The target is a bacterial BrnT family toxin.

Target sequence: MPSFEFDANKSALNKEKHGLDFEESKELWKGPVFEFPVREKMREMRYVALGKIDGNPYTGIVSYRGATIRIISVRPSNQREIEQYAVSIKKTESRISKA

Starting minibinder sequence: MNISLKEIKKLLDSLEDAASLIIYLMFKLYEENGSKTKEYKILMELLDKVWAAEDKAEELYFKKKEEQQ

Here is the predicted structure of the unmutated complex.
């Protein structure tokens, strides 16, 4: 289980906007997550993390400090993110099955 | 101030929608050529600017919330 950190005020705002706080959002990392970089500057790398919480698709924005995941935002995935997650996971499964 | 928390939340939602669209476009480019193309880096820079605007809008949100305490 990775360790997590986050800003408490942003966590509360996320709950107001999207119905979950960042404590609840830790569940995203209990299943398969597809990540790609969205910021490559100086001291802060940011990633989009596509995954599921209780079977529902969610999109997170995170950065890393060593092994600690810093949660910046988490929201329900829109239709295009749902489609991208499916495509990305299928590619991983296809490459494995061809071995 | 005269603008409401509800109005500020609408501003935040709009900025988040813009970021979401930029991220979608970045997904498409990432699938084709990864994160190293000029177009991908332009979108990264654009996304960074939208996030900066979002941070400023959050300052308004928390300032208004303090006024109501």
């Amino acid at each position: 289980m990775p360790s997590f950190e986050f800003d408490a005020n942003k966590s509360a705002l996320n709950k107001e906007k999207h119905g979950l706080d960042f404590e609840e959002s830790k569940e995203l990392w209990k299943g398969p997550v597809f990540e790609f970089p969205v910021r490559e500057k100086m001291r802060e790398m940011r990633y989009v993390a596509l995954g599921k919480i209780d079977g529902n698709p969610y999109t997170g924005i995170v950065s890393y400090r060593g092994a600690t995941i810093r949660i910046i935002s988490v929201r329900p995935s829109n239709q295009r993110e749902i489609e991208q997650y499916a495509v990305s996971i299928k590619k991983t499964e296809s490459r494995i099955s061809k071995a | 101030m005269n603008i409401s928390l509800k109005e500020i939340k609408k501003l935040l939602d709009s900025l988040e929608d813009a970021a979401s669209l930029i991220i979608y476009l970045m997904f498409k480019l990432y699938e084709e050529n990864g994160s190293k193309t000029k177009e991908y880096k332009i979108l990264m820079e654009l996304l960074d600017k939208v996030w900066a605007a979002e941070d400023k809008a959050e300052e308004l949100y928390f300032k208004k919330k303090e006024e109501q305490q």

All structures and binding effects described here are computed predictions rather than measurements.

## Mutant 1: W51F

W51F, in the binder's second helix, leaves predicted binding about the same. Phenylalanine keeps tryptophan's contacts with target R46 and I61 but not V38, and binder D48 loses its salt bridge to target K41. A smaller ring seems adequate, but the starting design remains the template, the best design so far.

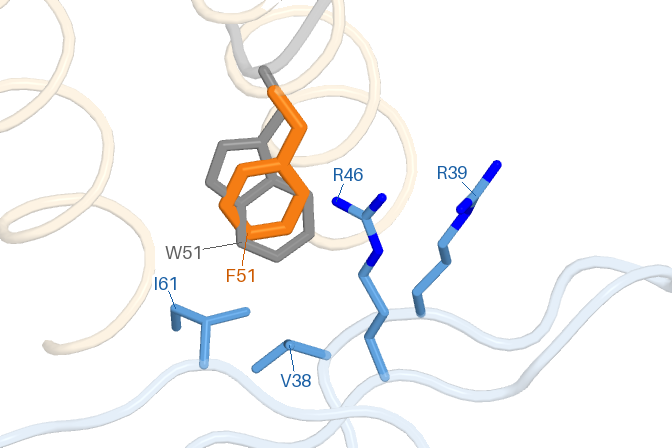
W51F near target V38, R39, R46 and I61, with the old side chain gray, the new one orange and target residues blue. Dashes in these pictures mark polar contacts in a single prediction; the text counts only contacts that most of the models share.

## Mutant 2: K65Y

K65Y, late in the second helix, is computed to be roughly neutral and is not kept. Lysine forms a salt bridge with target E16, whereas tyrosine finds no lasting partner. Binder Y61 also loses its hydrogen bond to that glutamate, suggesting that these polar links contribute little.

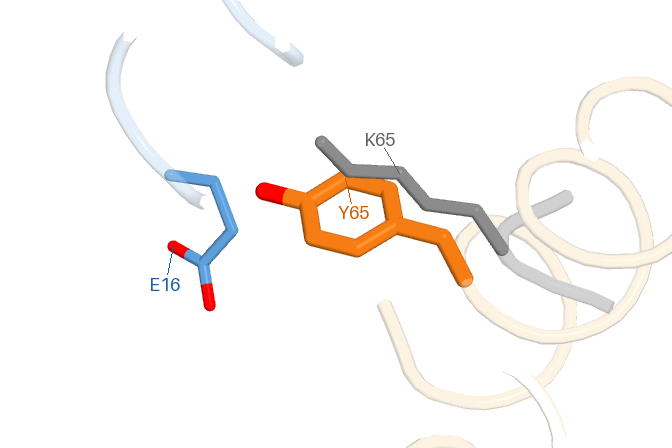
K65Y with target E16.

## Mutant 3: F27W

In the first helix, F27W is expected to make little difference. Tryptophan preserves contact with target F36 and Q84, reaches V87 and hydrogen-bonds to S88. The added contacts bring no clear predicted gain, so the template stands.

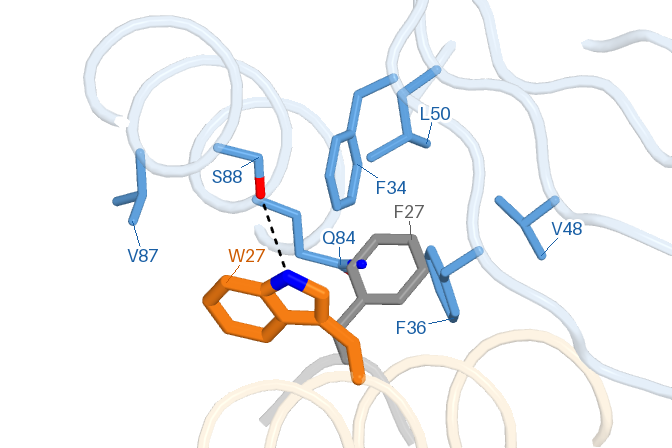
F27W among target F36, Q84, V87 and S88.

## Mutant 4: L12F+E16I

The first-helix pair L12F+E16I gives a poorer predicted binder. In the template, L12 only grazes target L13, while binder E16 makes a salt bridge to target K17, hydrogen-bonds to H18 and lies against R75. Isoleucine cannot supply those polar bonds, but the mutant's placement is too uncertain to establish a cause.

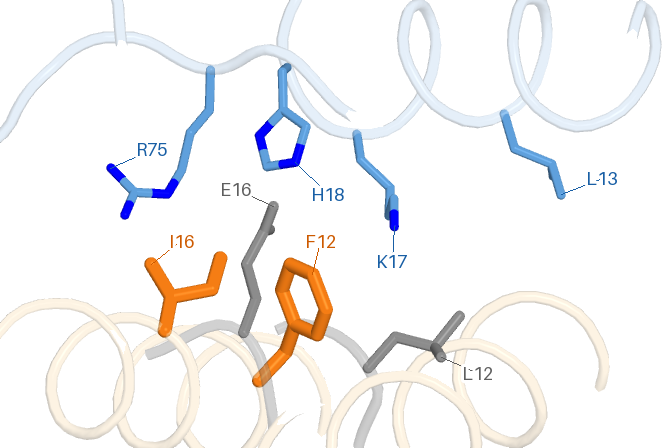
L12F+E16I with target L13, K17, H18 and R75.

## Mutant 5: E16M+I23V

E16M+I23V, also in the first helix, is expected to hurt. Valine touches target F36 and V48 as isoleucine does. Methionine rests against target H18 and R75 but lacks glutamate's salt bridge and hydrogen bond. That loss is a plausible cause, although the replacements are not tested separately.

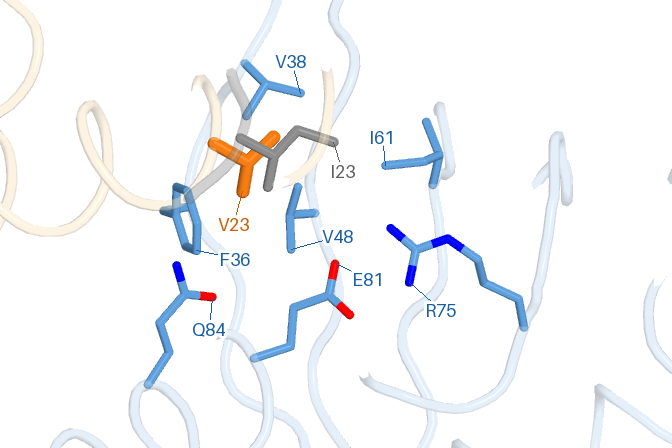
I23V near target F36, V38, V48 and I61.

## Mutant 6: E31N+W51F

With one replacement in each helix, E31N+W51F is a better predicted binder and becomes the template. Glutamate's salt bridge to target K91 goes, but asparagine keeps the hydrogen bond to S88, adds bonds to Q84's side chain and backbone, and touches V87. Its own backbone bonds to K91. Binder F51 covers target V38, R46 and I61, as tryptophan does. Since W51F alone is neutral, the gain probably comes from E31N or from the combination.

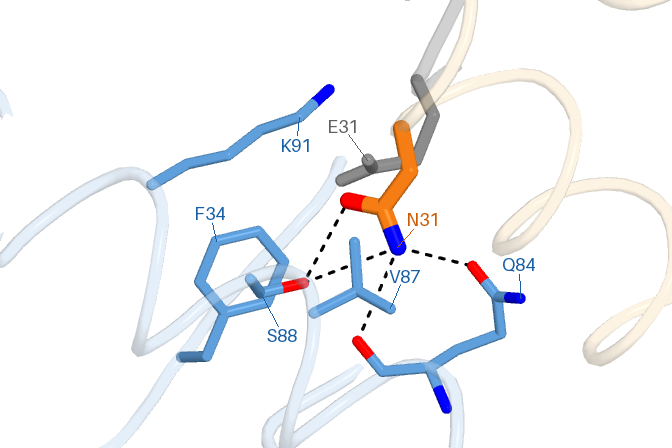
E31N beside target Q84, V87, S88 and K91.

## Mutant 7: L12K+E16F

L12K+E16F is less likely to bind than the new template, by the model. Lysine gives up leucine's faint contact with target L13. Phenylalanine lies against target H18 and R75, without glutamate's bonds to K17 and H18. Hydrophobic contact again appears a poor substitute for a carboxylate beside this basic patch, though L12K may share the cost.

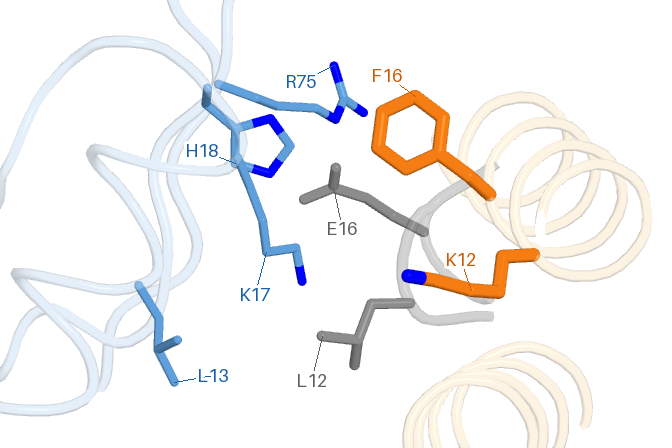
L12K+E16F with target L13, K17, H18 and R75.

## Mutant 8: D13N

D13N, in the first helix, is computed to be favorable and joins the template. Aspartate has no persistent target contact, and asparagine only brushes target K17. The contacts do not explain the gain.

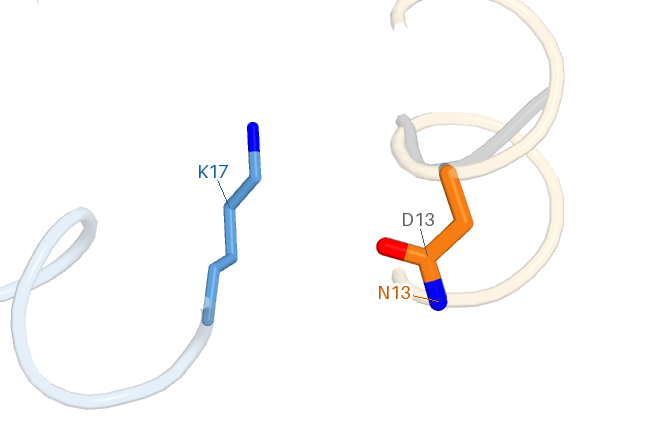
D13N with target K17.

## Mutant 9: I23F+M44W

I23F+M44W, enlarging a side chain on each helix, is expected to be a much weaker binder. Position 23 keeps target V48 and trades I61 for F36 and V38. Methionine 44 lies along target V38, R39 and E40, but tryptophan retains only E40. One or both rings may be too bulky to sit well against the target's strands.

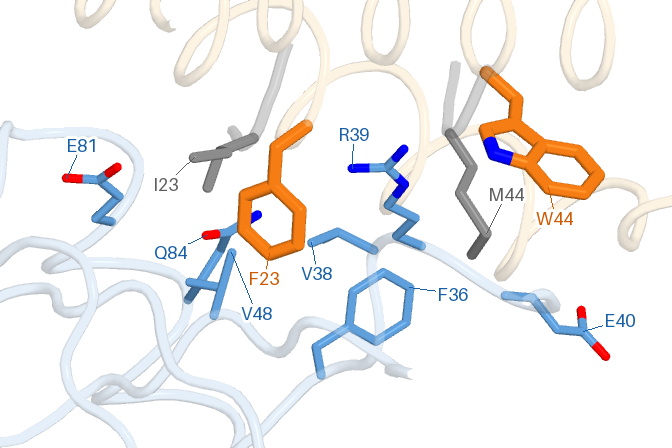
I23F+M44W near target F36, V38, R39, E40 and V48.

## Mutant 10: L12E+K41R

L12E+K41R is expected to hurt considerably. In the second helix, arginine preserves lysine's salt bridge to target E40. Glutamate at 12 loses leucine's contact with target L13, and binder N31 loses some of its contacts too. Exchanging a hydrophobic contact for a charge seems the likelier cause, but neither replacement is isolated.

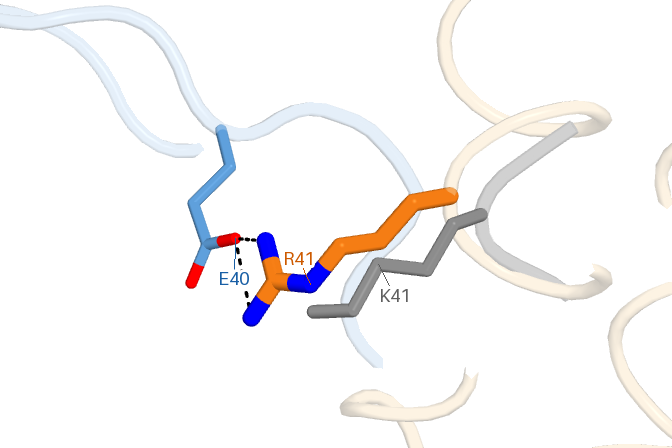
K41R with target E40.

## Mutant 11: F27I

F27I makes a poorer predicted binder. In the current template, the ring sits between the target's strands (F34, F36, L50) and the stretch bearing E81, Q84 and Y85. Isoleucine reaches only Q84, so its branched shape may fit this space badly.

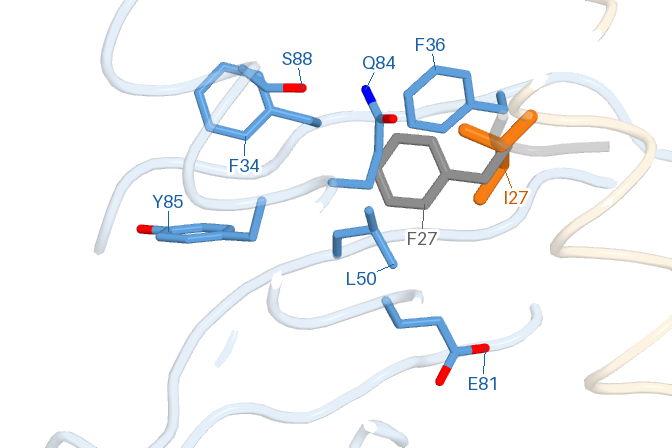
F27I among target F34, F36, L50, E81, Q84 and Y85.

## Mutant 12: D48A

D48A, in the second helix, is computed to be unfavorable. Aspartate forms a salt bridge with target R39, which alanine scarcely reaches. Unlike the charge pair at binder position 65, this one appears to matter.

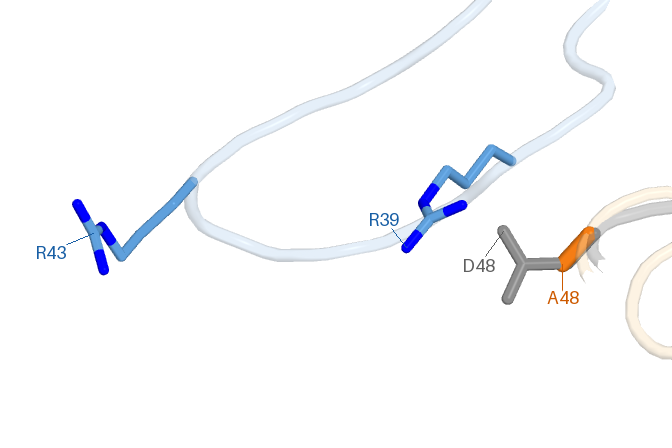
D48A with target R39 and R43.

## Mutant 13: F27N

By the model, F27N is far less likely to bind. Of the ring's partners, asparagine keeps only target F36 and Q84, while binder N31 loses its hold on target V87 and the Q84 backbone. Placing an amide in partly hydrophobic surroundings without a hydrogen-bond partner may explain why it fares worse than isoleucine.

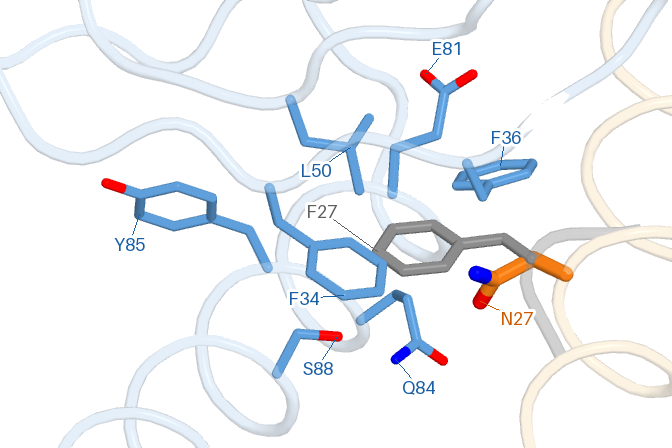
F27N among target F34, F36, L50, E81, Q84 and Y85.

## Mutant 14: D48Q+Y61R

The second-helix pair D48Q+Y61R yields a much poorer predicted binder. Glutamine touches target R39 and hydrogen-bonds to the V38 backbone, but the salt bridge is gone. Arginine turns tyrosine's hydrogen bond with target E16 into a salt bridge while losing contact with target L13. The result agrees with D48A in suggesting a role for the charge at 48, though Y61R may also contribute.

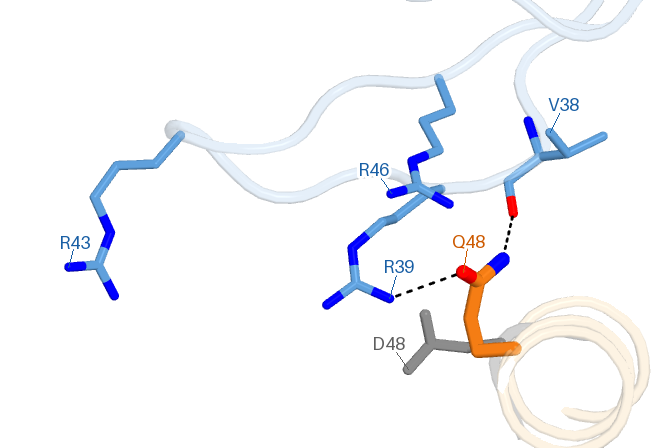
D48Q near target V38, R39, R43 and R46.

## Mutant 15: L21F+Y24Q

L21F+Y24Q, in the first helix, is expected to weaken binding. Leucine 21 hardly reaches target R80, and phenylalanine finds no stable partner. Glutamine 24 keeps tyrosine's contact with target R80 but exchanges Q84 for N78, and binder F27 loses target F34 and Y85. Tyrosine may help seat this part of the helix, although the effect of L21F cannot be separated out.

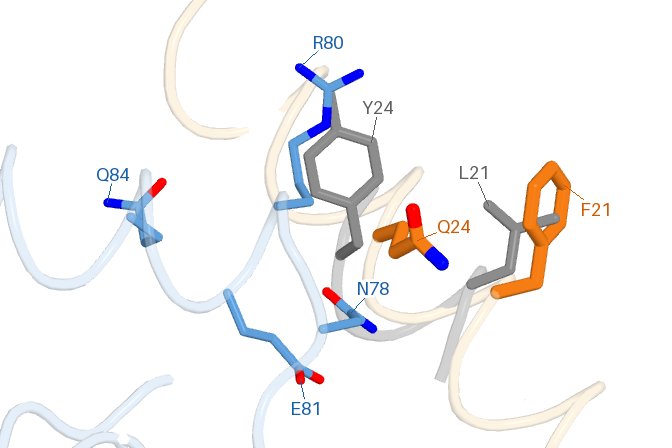
L21F+Y24Q with target N78, R80, E81 and Q84.

## Mutant 16: K9I+F27A

K9I+F27A, both in the first helix, is expected to be a stronger binder and is adopted. Isoleucine replaces lysine's salt bridge to target E16 with nonpolar contact. Alanine retains only target F36 and Q84 among the ring's partners. Nearby, binder E16 gains contact with target R75, binder I23 reaches target F36, and binder S20 shifts its hydrogen bond from target R75 to N78. A small side chain may let the helix settle where isoleucine and asparagine do not, or K9I may outweigh a loss at 27. The contacts do not distinguish these explanations.

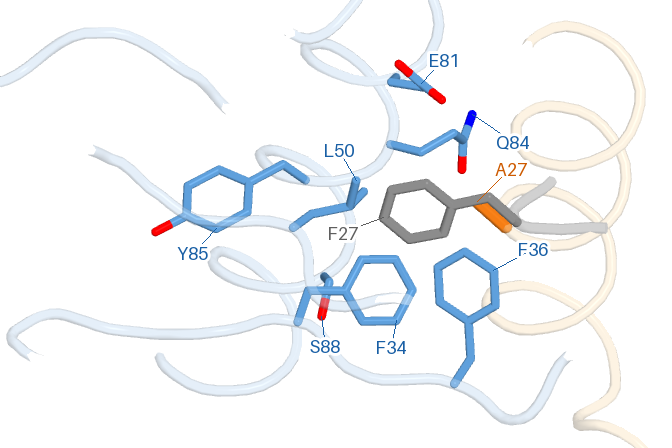
F27A among target F34, F36, L50, E81, Q84 and Y85.

## What the predictions favor

The best design overall carries K9I+D13N+F27A+E31N+W51F and is a far better predicted binder than the starting design.

Final sequence: MNISLKEIIKLLNSLEDAASLIIYLMAKLYNENGSKTKEYKILMELLDKVFAAEDKAEELYFKKKEEQQ

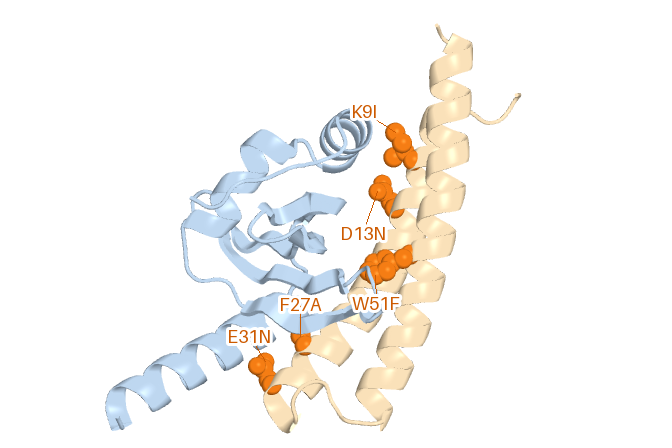
The final complex, with the target pale blue, the binder pale orange and side chains that differ from the start as orange spheres.

The predictions favor a hydrophobic face against the target's strands. Binder I23, M26, Y30, M44, L47 and F51 cover the surface around target F36, V38, V48 and I61. Either phenylalanine or tryptophan serves at 51, but enlarging 23 and 44 together is strongly disfavored. Binder L12, Y61 and F62 gather around target L13, and binder Y24 meets target R80 and Q84. Mutants that put a charge at 12 or 61, or glutamine at 24, fare worse, though each carries a second replacement.

Around this face, the predictions favor acids opposite basic target residues: aspartate at 48 for R39 and, on evidence from double mutants only, glutamate at 16 for K17 and H18. Asparagine is preferred at 13 and, alongside F51, at 31, where it hydrogen-bonds to the target helix bearing Q84. Position 27 accepts an aromatic ring, or alanine when paired with isoleucine at 9, while isoleucine and especially asparagine at 27 are predicted to hurt.